A nanobody against a Nocardia jiangxiensis hydrolase, one mutation at a time

The surface this nanobody covered was a mostly helical patch, with charged and hydrophobic side chains close together, on an alpha/beta fold hydrolase from Nocardia jiangxiensis (the sequence may be just one domain). All structures here were computed, so read every binding effect as a prediction, not a measurement.

Target: MRFVLVHGGFHGAWCWGRTISELRQLGHDAIAIDLPGHGDRRDQRSTLSDRRDAIVEAVEPGDVLVGHSSGGYDITVAADVIPELLRHLVYLAASLPLEGRTLLEATGGALRVKRAMDRSRT

Starting nanobody: QVQLVQSGGGLVQAGGSLRLSCAASVRDYSVLLMGWYRQAPGKQRELVADITKGGTTEYADSGKGRFTISRDNAKNTVYLQMNRLKPEDTAVYYCHALVFRRRTRKAWGQGTQVTVSS

In silico complex, binder last:
Amino acid sequence: MRFVLVHGGFHGAWCWGRTISELRQLGHDAIAIDLPGHGDRRDQRSTLSDRRDAIVEAVEPGDVLVGHSSGGYDITVAADVIPELLRHLVYLAASLPLEGRTLLEATGGALRVKRAMDRSRT
Amino acid sequence: QVQLVQSGGGLVQAGGSLRLSCAASVRDYSVLLMGWYRQAPGKQRELVADITKGGTTEYADSGKGRFTISRDNAKNTVYLQMNRLKPEDTAVYYCHALVFRRRTRKAWGQGTQVTVSS
Repeated sequence: MRFVLVHGGFHGAWCWGRTISELRQLGHDAIAIDLPGHGDRRDQRSTLSDRRDAIVEAVEPGDVLVGHSSGGYDITVAADVIPELLRHLVYLAASLPLEGRTLLEATGGALRVKRAMDRSRT
Repeated sequence: QVQLVQSGGGLVQAGGSLRLSCAASVRDYSVLLMGWYRQAPGKQRELVADITKGGTTEYADSGKGRFTISRDNAKNTVYLQMNRLKPEDTAVYYCHALVFRRRTRKAWGQGTQVTVSS
């Protein structure tokens, strides 16, 4: 599976380094993004629509979208734009850095409800 | 490729109304999101409103209650009804879309001037 990792407040793509490495060792793919106003995009305007669009632009068909802390709100808004492209949504409250195996376990537990709810509308 | 063709706009008296239209001319693309941004002289381009394929809308505070966005998915066309226009609504209005074929892309219309006189 391919994971798109979305940080929470006061964080950036940099917070996922170990998680990405461990997911890849387990045979998965992963990317981390910087939301506008964070990380390498710290000088950009960071409206809700700006953050939503950054997430939507990063997604490929069949991706698992992961939101940490306040990033959970941003992935929810992004998923409304692209529900048919996403395999699963995962919401994390856990402290970072997160082990790749722990993320896979959370993915298995969280996934089916969000996908079914999002597909029924159009 | 993707082309956004805008229509509407122009000069109107304060308190008046305008309707903007934008049709996406696409081949082999899904149109995920459509909307409108505006840019007044000396200001950054700002969201006015957008609407998802499923009909979920977002409005900037400046136009909330006065502006209504709607969408015809069969025609890939978005409409912005602007009522009770104020001089501070004067700007160039840009149609915006997120489109998808293999990856998501942004597309922009050419812009149209809206001028609201006192």

Residues are numbered sequentially along each chain, not by an antibody scheme. At each step a script made one mutation in the template, meaning the best nanobody so far, and the variant was compared with that template.

Step 1. Thr52Ile changed a CDR2 residue that rested against the target's Val81. Predicted affinity was left about as it was. The isoleucine leaned on the target's Asp80 instead, apparently trading one contact for another, and the template kept its threonine.

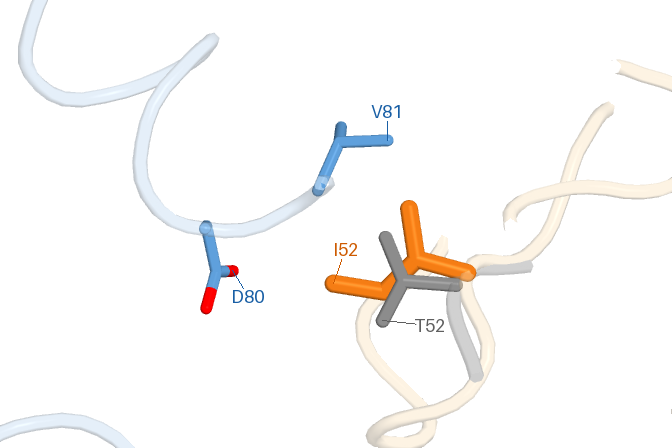
Thr52Ile beside target Asp80 and Val81, with the old side chain gray, the new one orange and target residues blue, as in all the close-ups. In every panel, a dashed line is a polar contact in that particular model; some don't hold up in repeat predictions, and the text doesn't count them.

Step 2. Leu33Met replaced a CDR1 leucine lying against the target's Arg52. The template remained the better predicted binder. The variant had no reliable docked arrangement to inspect, but methionine is longer and floppier, so leucine's compact, branched shape may have mattered.

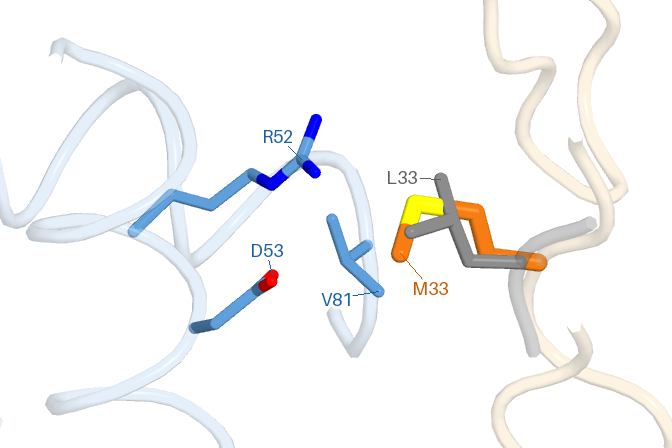
Leu33Met with target Arg52, Asp53 and Val81.

Step 3. Leu98Ala shortened a CDR3 side chain that only grazed the target's Asp53 and Val56. Predicted binding afterwards was weaker, and the complex could not be modelled with confidence. Such light contacts hardly explain that, though the leucine may have filled space or supported its loop. It stayed.

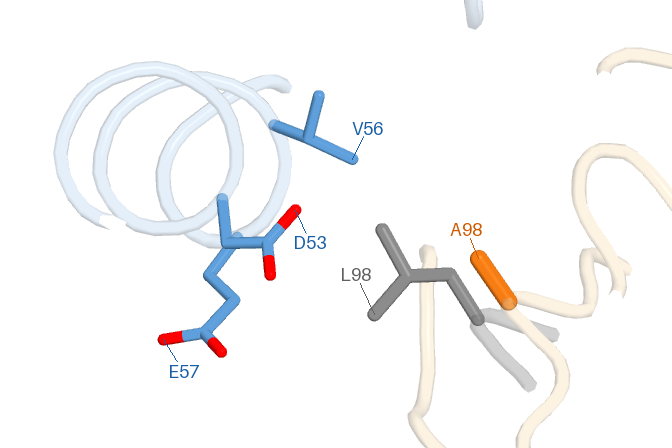
Leu98Ala near target Asp53, Val56 and Glu57.

Step 4. Lys106Gly removed the CDR3 side chain that formed a salt bridge with the target's Glu57. With glycine in place, the target was predicted to be engaged far worse than by the template. No dependable binding mode emerged. Losing the charge pair and loosening the backbone could both have contributed, and lysine was retained.

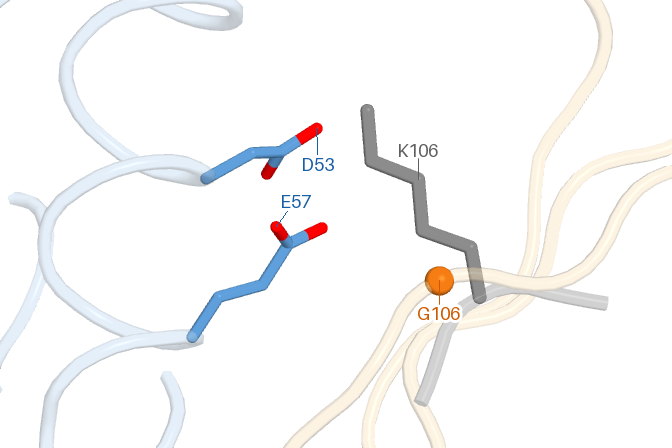
Lys106Gly with target Asp53 and Glu57.

Step 5. Arg102Lys exchanged one positive residue for another in CDR3, where arginine just brushed the target's Pro61. Predicted affinity stood roughly level with the template's. Lysine made the same faint contact, suggesting that little depended on the arginine's particular shape. The template was unchanged.

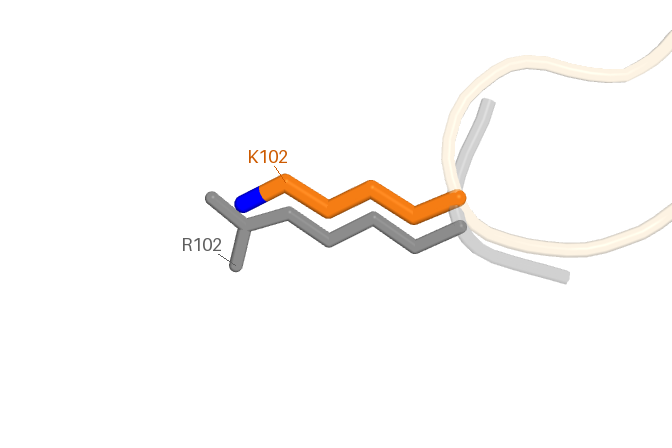
Arg102Lys, with no target residue near enough to draw.

Step 6. Phe100Tyr added a hydroxyl to the CDR3 ring that sat against the target's Pro61 and Leu85. The mutation was expected to weaken the complex and was dropped. The variant's placement was uncertain, but a polar group may have been awkward to fit against those two nonpolar side chains.

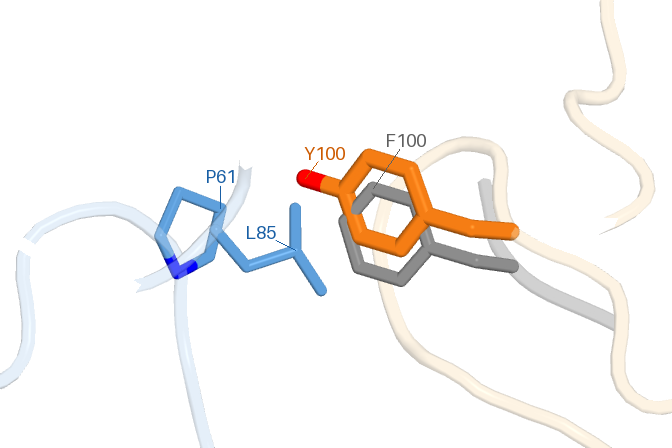
Phe100Tyr beside target Pro61 and Leu85.

Step 7. Asp50Trp put a large aromatic in place of the CDR2 aspartate that was salt-bridged to the target's Arg52. This cut predicted affinity sharply, and no convincing complex was found. Tryptophan has no charge to offer an arginine and needs much more room, so either could have been the trouble. Aspartate stayed.

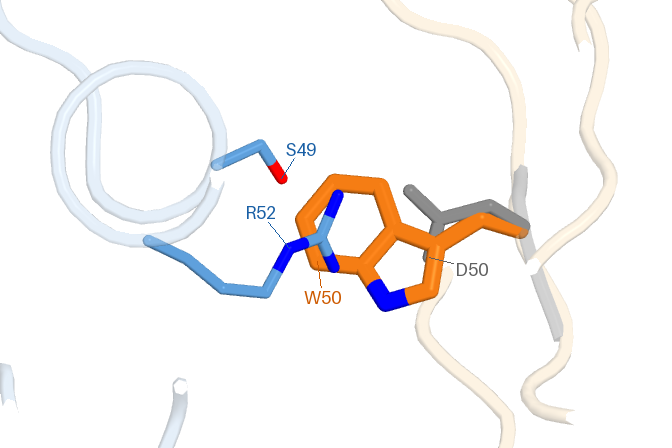
Asp50Trp laid onto the earlier design's pose, with target Ser49 and Arg52.

Step 8. Thr104Tyr enlarged a CDR3 residue that nestled against the target's Val56. The template was by far the better predicted binder and was kept. The variant did not dock reliably, plausibly because the ring was too big for a space that had held a small, branched side chain.

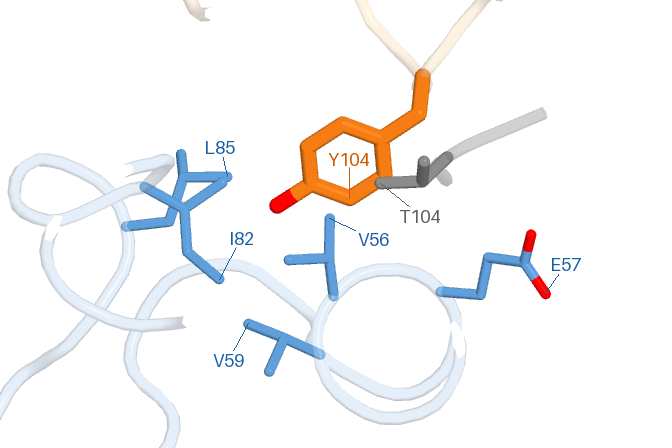
Thr104Tyr among target Val56, Glu57, Val59, Ile82 and Leu85.

Step 9. Asp50Arg reversed the charge on the binder's side of the salt bridge to target Arg52. Predicted binding was much weaker, with no trustworthy pose, and the mutation was discarded. Like tryptophan, arginine took away the acid and added bulk, and it would also have set two positive charges face to face.

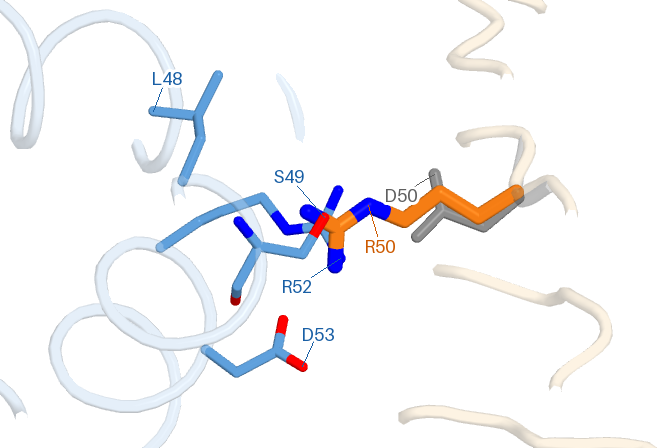
Asp50Arg superimposed on the earlier design's pose, with target Leu48, Ser49, Arg52 and Asp53.

Step 10. Asp50Tyr offered the target's Arg52 a phenol in place of its carboxylate partner. In the prediction, the target was engaged far worse than by the template, which stayed. Again no pose was credible. Tyrosine can hydrogen-bond, but that apparently did not substitute for a small, charged group.

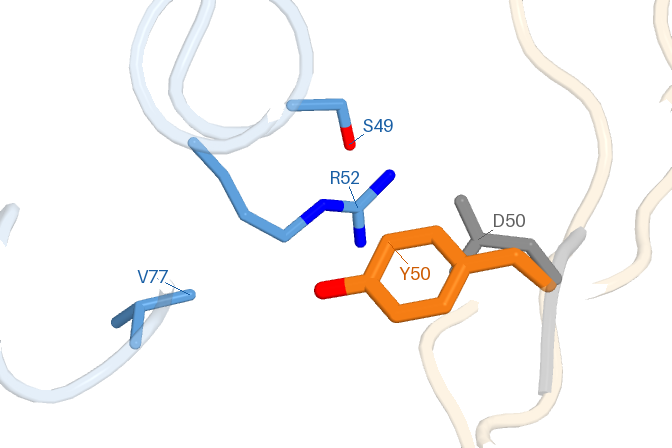
Asp50Tyr laid onto the earlier design's pose, with target Ser49, Arg52 and Val77.

Step 11. Thr104Val swapped a hydroxyl for a methyl on the CDR3 residue touching the target's Val56. Predicted affinity rose above the template's, making this variant the new template. Valine kept that contact and also pressed against the target's Glu57. Taken with the tyrosine result, this suggested a snug site that suited a nonpolar side chain of threonine's size.

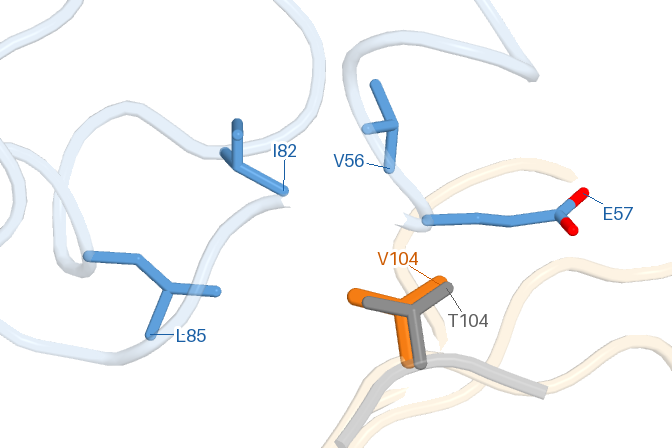
Thr104Val with target Val56, Glu57, Ile82 and Leu85.

Step 12. Leu98Arg introduced a charge where the leucine, in the current template, now sat firmly against the target's Val56. It was expected to weaken the complex greatly and was not kept. Yet the arginine touched the target's Asp53 and formed salt bridges to both it and Glu57, while the binder's Thr52 gained contacts with target Asp80 and Val81. Those gains do not explain the result. Since alanine also fared poorly, leucine's hydrophobic bulk was probably worth more than extra charge pairs.

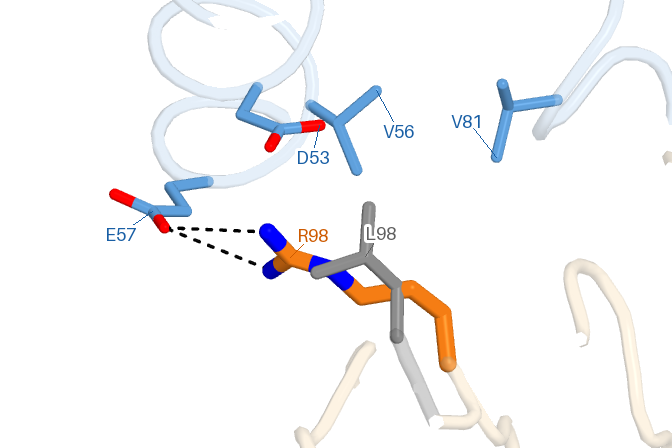
Leu98Arg with target Asp53, Val56, Glu57 and Val81.

Step 13. Leu33Glu placed an acid in CDR1, where the leucine was now leaning on the target's Val81. Predicted affinity dropped steeply, and the variant could not be placed with confidence. Although the target's Arg52 was nearby, a charge may have been costly beside a valine. With methionine also falling short, both shape and hydrophobicity seemed to count, and leucine remained.

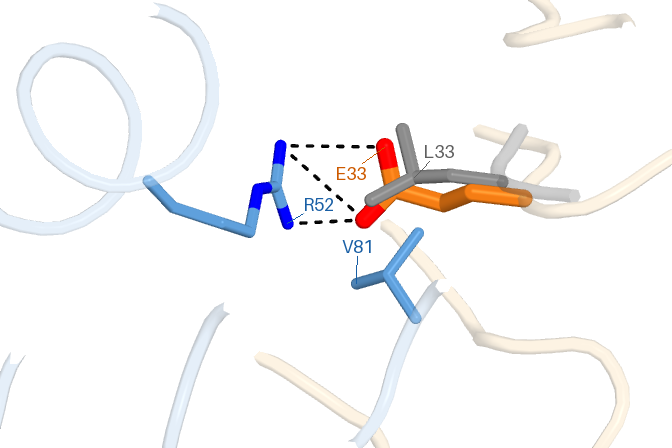
Leu33Glu near target Arg52 and Val81.

Step 14. Leu32Pro altered a CDR1 residue that only skimmed the target's Val81 and Ile82. The variant outperformed the template as a predicted binder and replaced it. Proline settled against both residues, perhaps because its compact ring fitted the hydrophobic patch and stiffened the loop. The binder's Leu33 shifted from target Val81 back to Arg52, and its Thr52 picked up Val81. The salt bridge from binder Lys106 to target Glu57 was absent in this model.

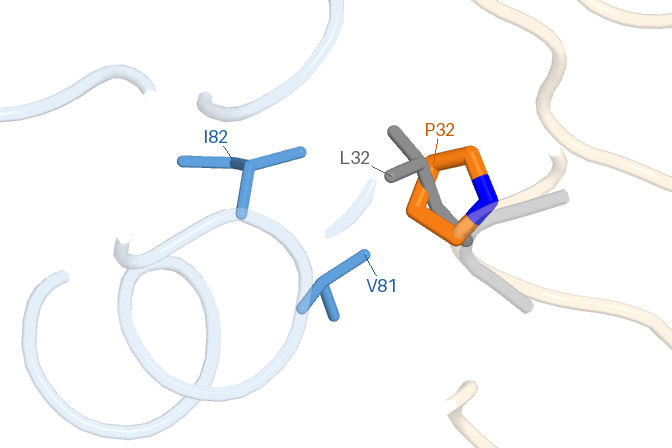
Leu32Pro beside target Val81 and Ile82.

Step 15. Phe100Met put a flexible chain in place of the CDR3 ring contacting the target's Pro61 and Leu85. Predicted binding was far weaker, so phenylalanine stayed. Methionine held on to Leu85 but missed Pro61, and the binder's Thr52 and Leu98 lost their contacts with target Val81 and Val56, respectively. Together with the tyrosine result, this pointed to a need for a flat, wholly nonpolar ring.

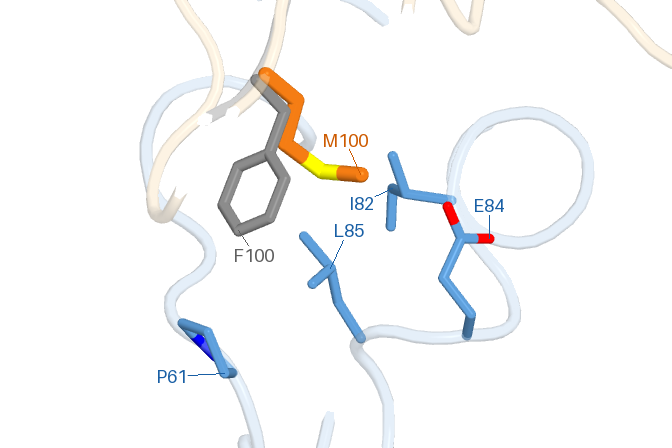
Phe100Met with target Pro61, Ile82, Glu84 and Leu85.

Step 16. Arg102Phe traded charge for an aromatic ring at the CDR3 position that grazed the target's Pro61. The target was predicted to be engaged about as well as by the template, which kept its arginine. Phenylalanine, like lysine, hardly reached Pro61, so this position probably lay too far out to matter much.

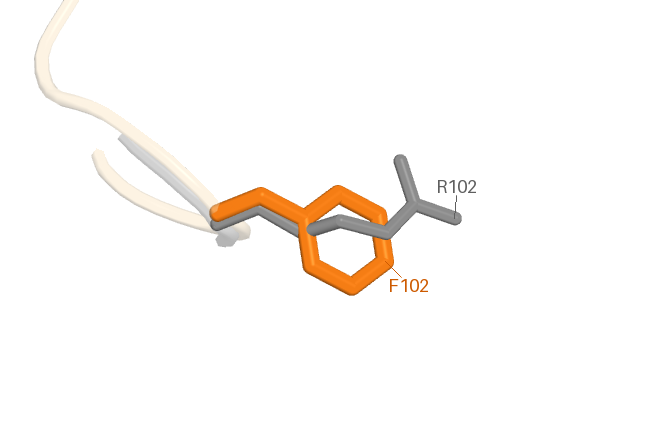
Arg102Phe, with no target residue within drawing range.

Step 17. Glu58Leu replaced a CDR2 acid that had only glancing contact with the target's Leu48 and Ser49. Predicted affinity stood above the template's, and the mutation was carried forward. Leucine fitted against Ser49, so the gain plausibly came from closer packing and from removing a charge that had no salt-bridge partner on the target.

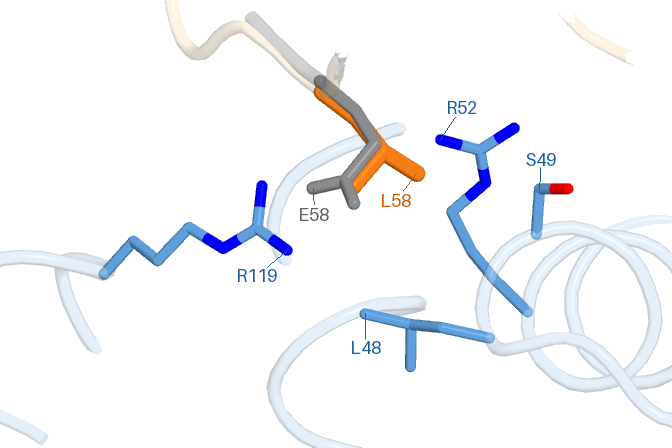
Glu58Leu with target Leu48, Ser49, Arg52 and Arg119.

Step 18. Asp50Tyr was tried again on the updated template, where the aspartate still paired with the target's Arg52. It was expected to weaken the complex severely and was rejected. As before, no reliable pose appeared, so the intervening mutations did not seem to have made the aspartate dispensable.

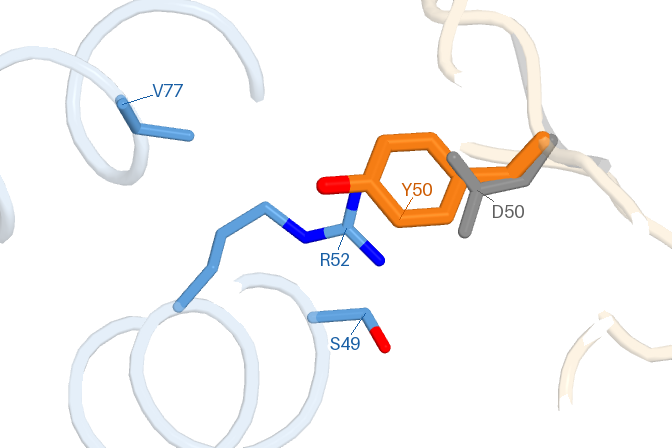
Asp50Tyr overlaid on the earlier design's pose, with target Ser49, Arg52 and Val77.

The best design overall came from step 17 and carried Leu32Pro+Glu58Leu+Thr104Val. It was predicted to bind far better than the starting nanobody, with a confidently modelled interface that again included the salt bridge from binder Lys106 to target Glu57.

Final nanobody: QVQLVQSGGGLVQAGGSLRLSCAASVRDYSVPLMGWYRQAPGKQRELVADITKGGTTLYADSGKGRFTISRDNAKNTVYLQMNRLKPEDTAVYYCHALVFRRRVRKAWGQGTQVTVSS

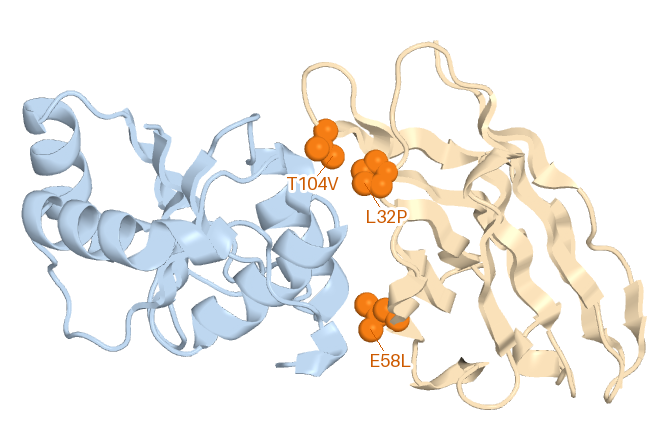
The whole final complex, with the target pale blue, the binder pale orange and the side chains that differ from the start shown as orange spheres.

For this target, the predictions favored two charge pairs set among closely fitted nonpolar side chains. On the binder, that meant Asp50 facing target Arg52 and Lys106 facing target Glu57. Around them, the favored binder residues were Phe100 on the target's Pro61 and Leu85, Leu98 and a small, branched Val104 on its Val56, Pro32 on its Val81 and Ile82, Leu33 along its Arg52, and Leu58 against its Ser49.

Binder positions 52 and 102 tolerated the substitutions tried. Two hydrogen bonds were present in both the starting and final models but were never tested: binder Thr56 to target Asp80, and a backbone bond between the binder's framework Arg45 and the target's own Arg45.

The predictions argued against giving up either charged anchor, putting bulky residues at binder positions 50 or 104, and placing a charge at 33 or 98, even where it could form new salt bridges. They also disfavored trimming Leu98, or replacing Leu33 or Phe100 with even fairly similar residues. The predicted gains all came from compact nonpolar side chains that tightened contacts already within reach.